A phenylalanine, set between a glycine and an isoleucine on a strand, is the landmark of this site on the putative dinitrogenase iron-molybdenum cofactor biosynthesis protein of Megalodesulfovibrio gigas. The site also takes in several arginines and a helix bearing two alanines. The binder is a 118-residue nanobody, numbered sequentially rather than by an antibody scheme. All structures and binding effects here are computed, and none has been measured in a laboratory.

Target: MRVCLATYGDRMASLLENASELRFYESRAGELDSRGFIPMPRGGPSALAETLHAAGIRSLVCGAVAESYAEHLQRAGIRLSPWIAGNVDHVLEAWLANTLEKLTMPGRRRK

Starting design: EVQLQASGGGLVQPGGSLRLSCAASGITVSTYVMSWYRQAPGKQREVVATILPNGFTGYQDSVEGRFTISRDMAKNTVYLQMNSLKPEDTAVYFCNAYSPASPPEDYWGQGTQVTVSS

Predicted starting complex, target first:
Amino acid sequence: MRVCLATYGDRMASLLENASELRFYESRAGELDSRGFIPMPRGGPSALAETLHAAGIRSLVCGAVAESYAEHLQRAGIRLSPWIAGNVDHVLEAWLANTLEKLTMPGRRRK
Amino acid sequence: EVQLQASGGGLVQPGGSLRLSCAASGITVSTYVMSWYRQAPGKQREVVATILPNGFTGYQDSVEGRFTISRDMAKNTVYLQMNSLKPEDTAVYFCNAYSPASPPEDYWGQGTQVTVSS
């Protein structure tokens, strides 16, 4: 199982577009491996999707994201886990445990 | 059979330079996510530098500006040029080839020791 986190320093970037780095991870039998990282590409959701595909990543965990940006990524085949905040290590623990929703930013609209 | 042969380590003084090489056989380096990892005694292995199939590169903050990852397609080899070496760079360095194919492919080279000491 593979995932990308859009980060700023050792935390999730509050806004996807402002991320400084994309960090790649793989989980195999509950073990977490770092699979590299790259600076956030310039060029909007098309460049981001292309970069994720080049890394073999189809799942992105991020903070806040504009609706049109998210739709573009989803149309490009990227599964989003948006509105996630916190320290990268905590987010990775939640991802492994399938409990990312517990890290949803305060004020996320409820439907 | 896939093999990654890492070489180029050694003993160097602070401020010195080394170039690590990772010669690959059984795969084409341009179609894999290629990375250099390092492991210092008593520490977990960490990613130092990554180059994606599309040529984009990324570096750990502590080495950015000092280390450069590159590929030579004709030799099917990945390099890590390490400049301005510091004692904190002392570690065993490993090259890794990772394919996102299904099933995933993950290959490791032997480590090469880099020691930065006066």
């Amino acid at each position: 199982m593979r995932v990308c986190l859009a980060t700023y320093g050792d935390r999730m970037a509050s806004l996807l577009e402002n991320a400084s780095e994309l960090r790649f991870y793989e989980s195999r039998a509950g073990e977490l491996d770092s699979r590299g990282f790259i600076p956030m590409p310039r060029g909007g959701p098309s460049a981001l999707a292309e970069t994720l595909h080049a890394a073999g990543i189809r799942s992105l965990v991020c903070g806040a994201v504009a609706e049109s940006y998210a739709e573009h990524l989803q149309r490009a085949g990227i599964r989003l886990s948006p509105w996630i905040a916190g320290n990268v290590d905590h987010v990775l623990e939640a991802w492994l445990a399938n409990t990312l929703e517990k890290l949803t930013m305060p004020g996320r609209r409820r439907k | 059979e896939v093999q990654l042969q890492a070489s180029g380590g050694g003993l160097v003084q602070p401020g010195g330079s080394l170039r690590l090489s990772c010669a690959a056989s059984g795969i084409t380096v341009s179609t894999y996510v290629m990375s250099w990892y390092r492991q210092a005694p008593g520490k977990q292995r960490e990613v130092v530098a990554t180059i994606l199939p599309n040529g984009f590169t990324g570096y750990q903050d502590s080495v950015e500006g000092r280390f450069t990852i590159s590929r030579d397609m004709a030799k099917n080899t990945v390099y890590l040029q390490m400049n301005s070496l510091k004692p904190e760079d002392t570690a065993v360095y490993f090259c890794n080839a990772y394919s996102p194919a299904s099933p995933p492919e993950d290959y490791w080279g032997q480590g090469t020791q880099v020691t930065v000491s006066s």

At the start, the binder's framework meets the strand: V47 rests on target S34, G36 and F37, and Y37 hydrogen-bonds to the backbone of target S34. CDR1 and CDR2 face target I38 and the helix, while CDR3 reaches target R2, R28 and R35.

D106T, in CDR3, is predicted to weaken binding. The aspartate forms salt bridges with target R28 and R35, whereas neutral threonine only grazes them. The lost charge pairing is the likely cost, and D106 stays.

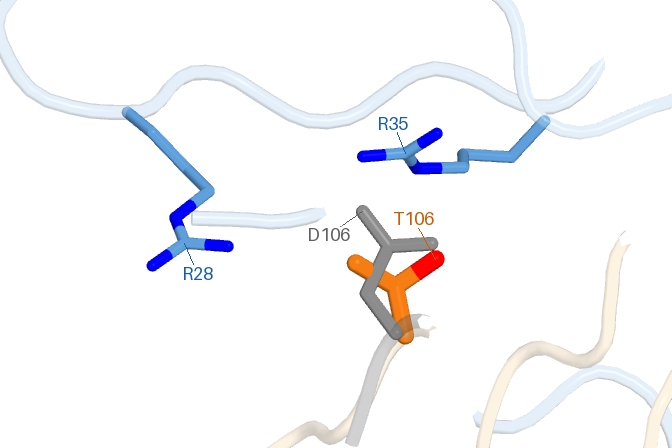
D106T beside target R28 and R35, with the old side chain gray, the new one orange and target residues blue. Throughout, dashed lines are the polar contacts of just the one model drawn; a bond that most other predictions lack is treated as absent in the text.

With F56M in CDR2 and A101Y in CDR3, predicted binding is improved. Phenylalanine lies against target I38, and the flexible methionine reaches P41 and T51 as well. Alanine 101 skims target R2, while the tyrosine finds no lasting partner. The wider packing may help, but neither edit is tested alone. Both are carried forward.

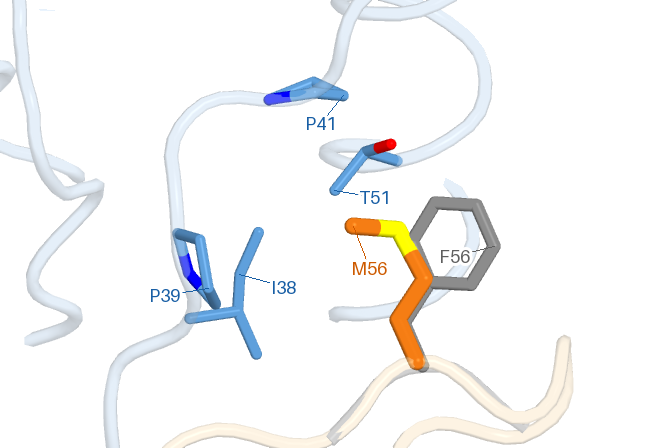
F56M with target I38, P39, P41 and T51.

The CDR2 edit L52W gives a much poorer predicted binder than the best design so far. Leucine fits against target I38 and A55, and with tryptophan the nanobody cannot be placed reliably. The double ring is probably too large for this hydrophobic patch.

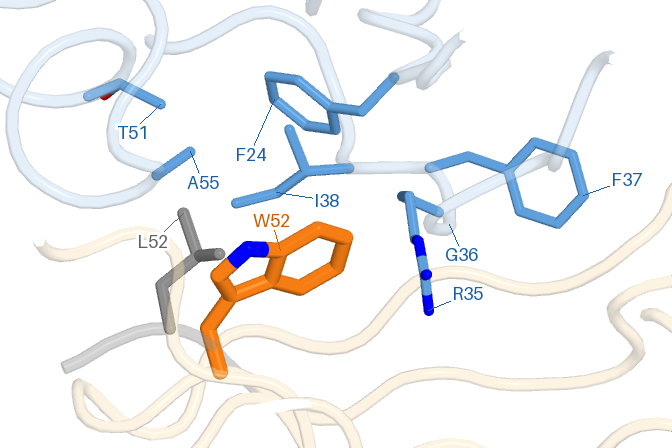
L52W among target F24, I38, T51 and A55.

A variant combining M56I in CDR2 with S99N in CDR3 is inferior by the score. Isoleucine keeps target I38 but gives up P41 and T51, and position 99 loses its backbone hydrogen bond to target R2. Either edit could be responsible, and neither is kept.

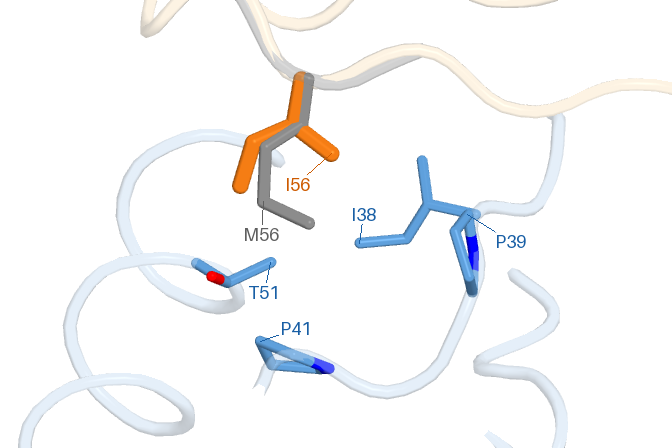
M56I with target I38, P39, P41 and T51.

G58A, in CDR2, is predicted to weaken binding sharply. Glycine lightly touches target F37, I38 and P39, and adding just a methyl group leaves no dependable model of the complex. The binder backbone may pass too close to the strand to allow a side chain.

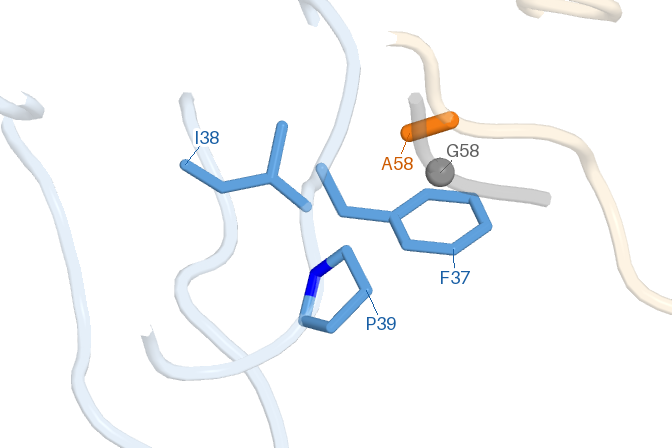
G58A next to target F37, I38 and P39.

Pairing P53L in CDR2 with D106N in CDR3 greatly reduces predicted binding. Leucine rests on target A54, as proline does. Asparagine has aspartate's shape without its charge, and the salt bridges give way to a faint contact with target R35. Removing proline could also loosen CDR2, so the blame cannot be assigned.

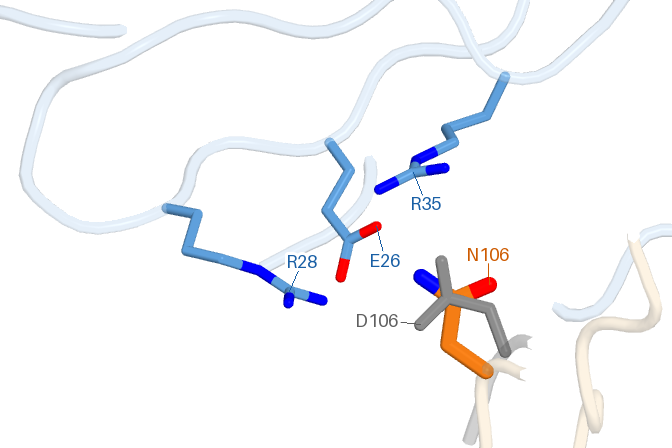
D106N with target E26, R28 and R35.

The D106G variant is expected to be a weaker binder. Glycine loses the salt bridges to target R28 and R35. Elsewhere in CDR3, P100 settles on target G56, and P104 gains packing with target E26 and a backbone hydrogen bond to R35. These apparently do not make up for the missing carboxylate.

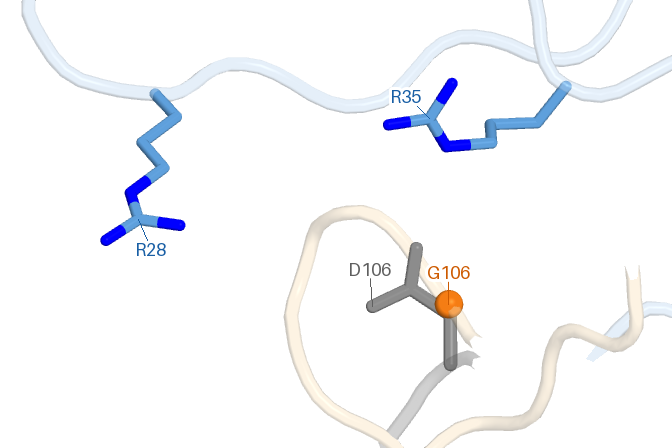
D106G beside target R28 and R35.

V33F, in CDR1, is far inferior by the score. Valine contacts target A55, and phenylalanine adds F24, while CDR3 picks up contacts with target R2, H53 and G56. In CDR2, however, L52, P53 and M56 lose target A55, A54 and T51, respectively. The ring seems to wedge that loop away from the helix.

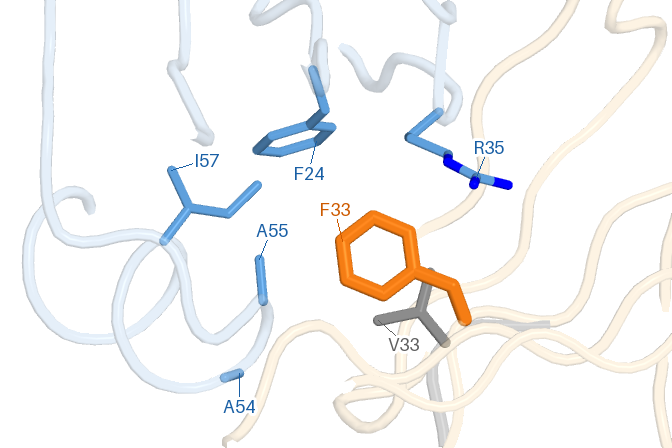
V33F among target F24, R35, A54, A55 and I57.

With G58E, predicted binding is greatly reduced. Glycine's light contact with target F37, I38 and P39 gives way to an uncertain binding position. Crowding is the likely cause, and repulsion from nearby target E21 may add to it.

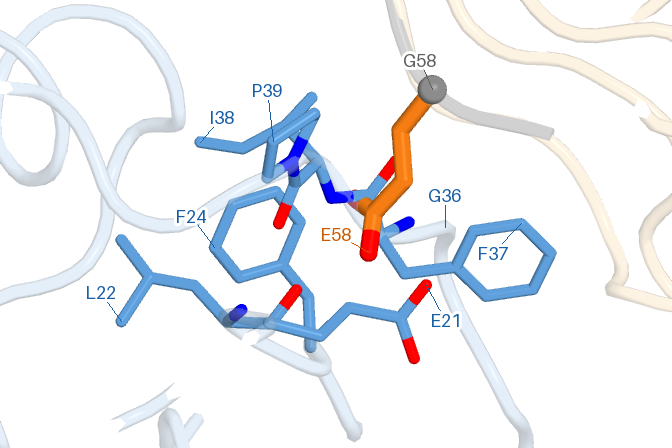
G58E laid onto the earlier design's pose, near target E21, F37, I38 and P39.

Together, V33Y in CDR1 and P100W in CDR3 make a much poorer predicted binder. Valine sits on target A55, and proline brushes target R2 and the stretch from H53 to G56. With both aromatics, no trustworthy arrangement emerges. Too much bulk at the helix end is plausible, though the two effects cannot be separated.

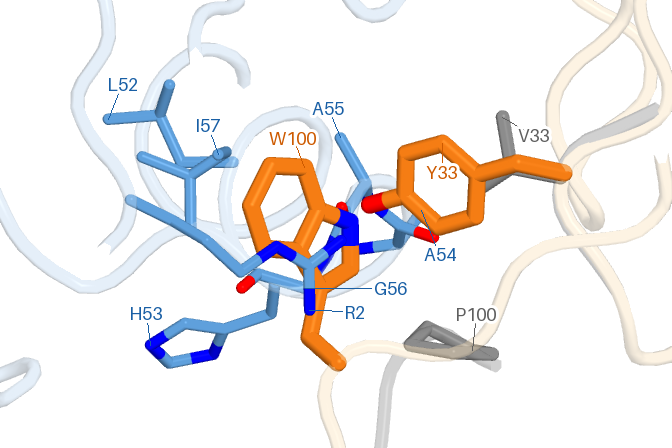
P100W and V33Y laid onto the earlier design's pose, near target R2, H53, A54, A55 and G56.

The G58V variant is expected to be a far weaker binder. Where glycine skims target F37, I38 and P39, branched valine leaves the complex poorly defined. Valine is uncharged, which points to size as the problem.

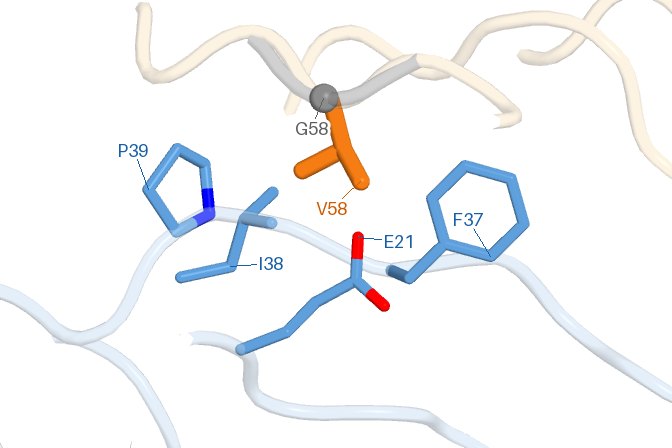
G58V laid onto the earlier design's pose, beside target E21, F37, I38 and P39.

P104D, in CDR3, is predicted to strengthen binding. Proline grazes target R2 and R28, and aspartate makes no persistent contact. Binder Y98 trades its hydrogen bonds to target R2 and E26, and its packing with E26, for a hydrogen bond to the backbone of target A55. The contacts offer no clear explanation, although a shifted loop or longer-range attraction to the arginines could contribute. This becomes the best design so far.

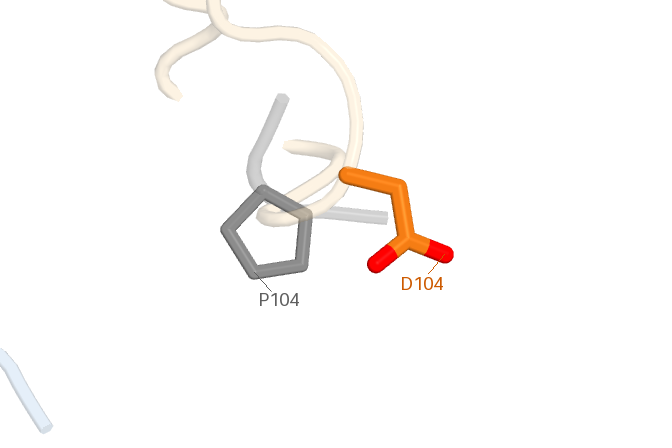
P104D with the old binder laid onto the new pose and no target residue close enough to draw.

Combining L52F and Y59L, both in CDR2, is predicted to weaken binding severely. Phenylalanine keeps target I38 and A55 and adds F24. Position 59 retains a glancing contact with target F37 but not E21, and binder V47 comes off target S34. Extra bulk at 52 or the loss of the ring at 59 might disturb the fit.

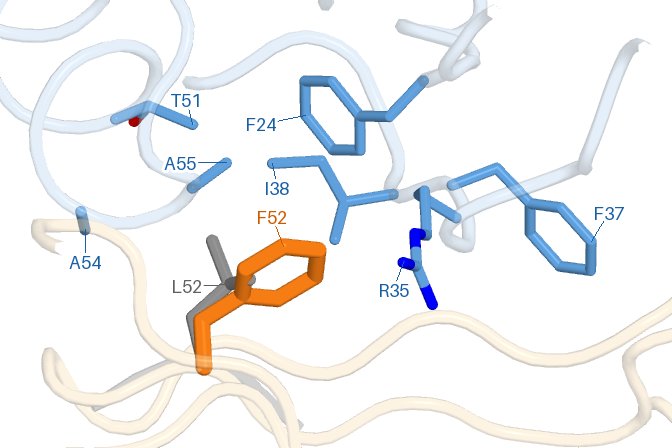
L52F among target F24, I38, A54 and A55.

G58D is far inferior by the score. Once aspartate replaces the glycine facing target F37, I38 and P39, the binder has no well-defined placement. As with alanine, glutamate and valine, lack of room is the simplest reading.

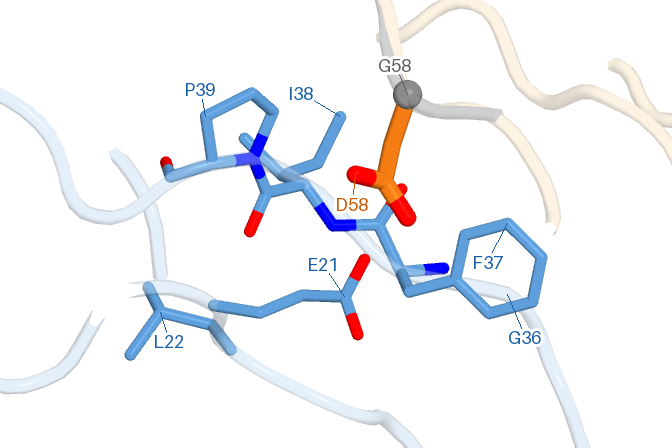
G58D laid onto the earlier design's pose, near target E21, F37, I38 and P39.

Y59F leaves predicted binding essentially unchanged. Both rings make only marginal contact with target E21 and F37, so the hydroxyl appears to matter little. The tyrosine stays.

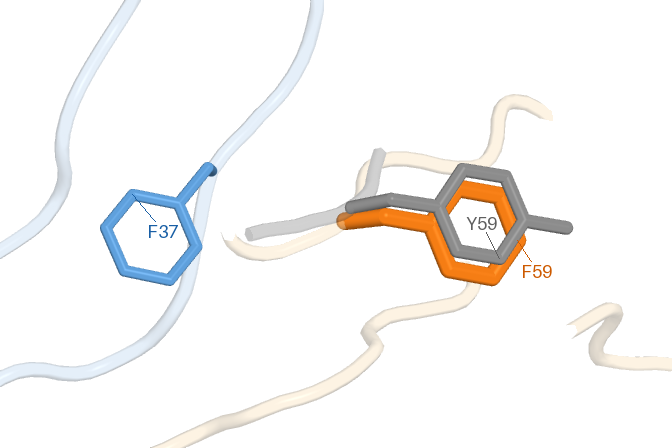
Y59F beside target F37.

With N54V, in CDR2, predicted binding is about the same. Asparagine and valine both lean on target A54, suggesting that this contact accepts a polar or a nonpolar side chain of modest size. The edit is not carried forward.

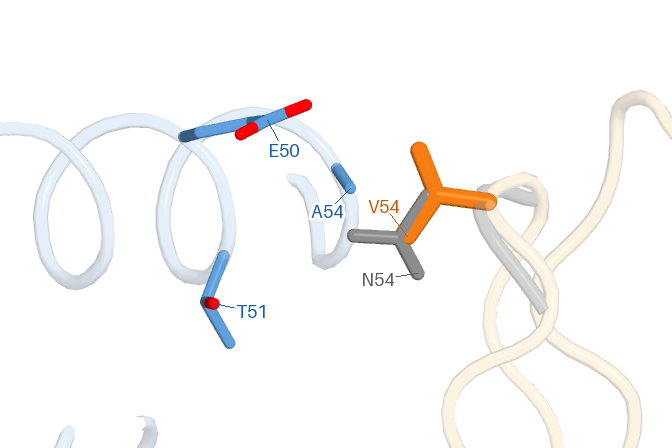
N54V with target E50, T51 and A54.

The M56P variant, edited in CDR2, is a better predicted binder and is kept. Proline holds on to target I38 but not P41 or T51. Binder N54 leaves target A54, while binder Y98 gains packing against target A55. Less contact at position 56 does not explain a gain, but proline may hold the loop in a suitable shape.

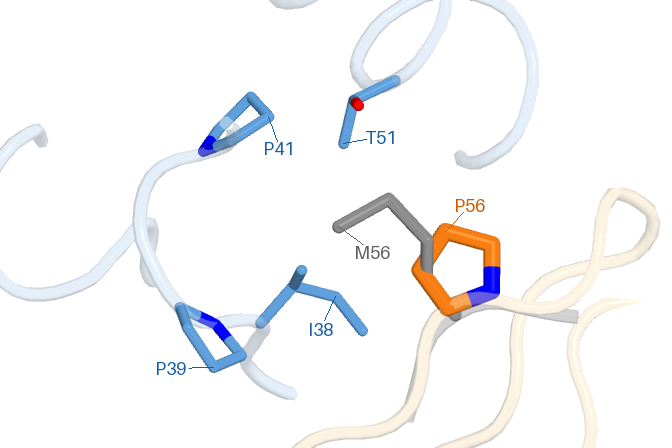
M56P with target I38, P39, P41 and T51.

The best design overall differs from the start by F56P, A101Y and P104D. It is expected to be a much stronger binder than the starting design, and its interface is modelled with confidence.

Final design: EVQLQASGGGLVQPGGSLRLSCAASGITVSTYVMSWYRQAPGKQREVVATILPNGPTGYQDSVEGRFTISRDMAKNTVYLQMNSLKPEDTAVYFCNAYSPYSPDEDYWGQGTQVTVSS

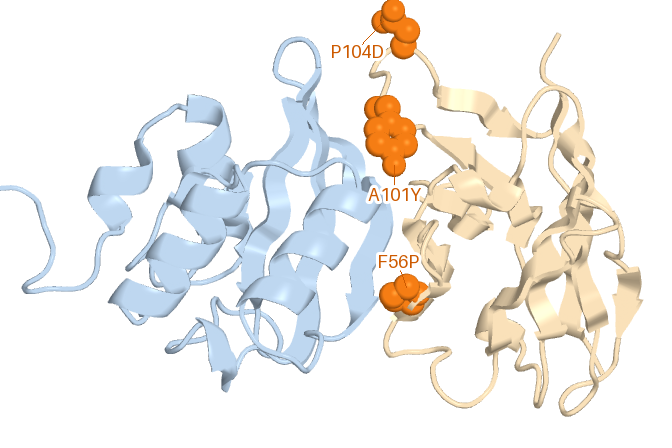
The whole final complex, with the target pale blue, the binder pale orange and the side chains changed by F56P, A101Y and P104D as orange spheres.

The predictions favor a binder that lies close against this target with compact side chains. Binder Y37, V47 and T50 line the strand around target G36 and F37, and Y98 and S99 engage target R2, although none of these is edited alone. Beside the strand, glycine is strongly preferred at binder position 58. Modest aliphatic residues, binder V33 and L52, suit the hydrophobic surface at target I38 and A55, and proline does best of the residues tried at binder position 56.

In CDR3, the predictions favor negative charge, with D106 pairing with target R35 and D104 helping without a steady contact. Conservative or similarly sized replacements appear tolerated at binder positions 54 and 59. The changes to avoid are any side chain at 58, aromatic bulk at 33 or 52, and a neutral residue at 106, even when they bring extra contacts.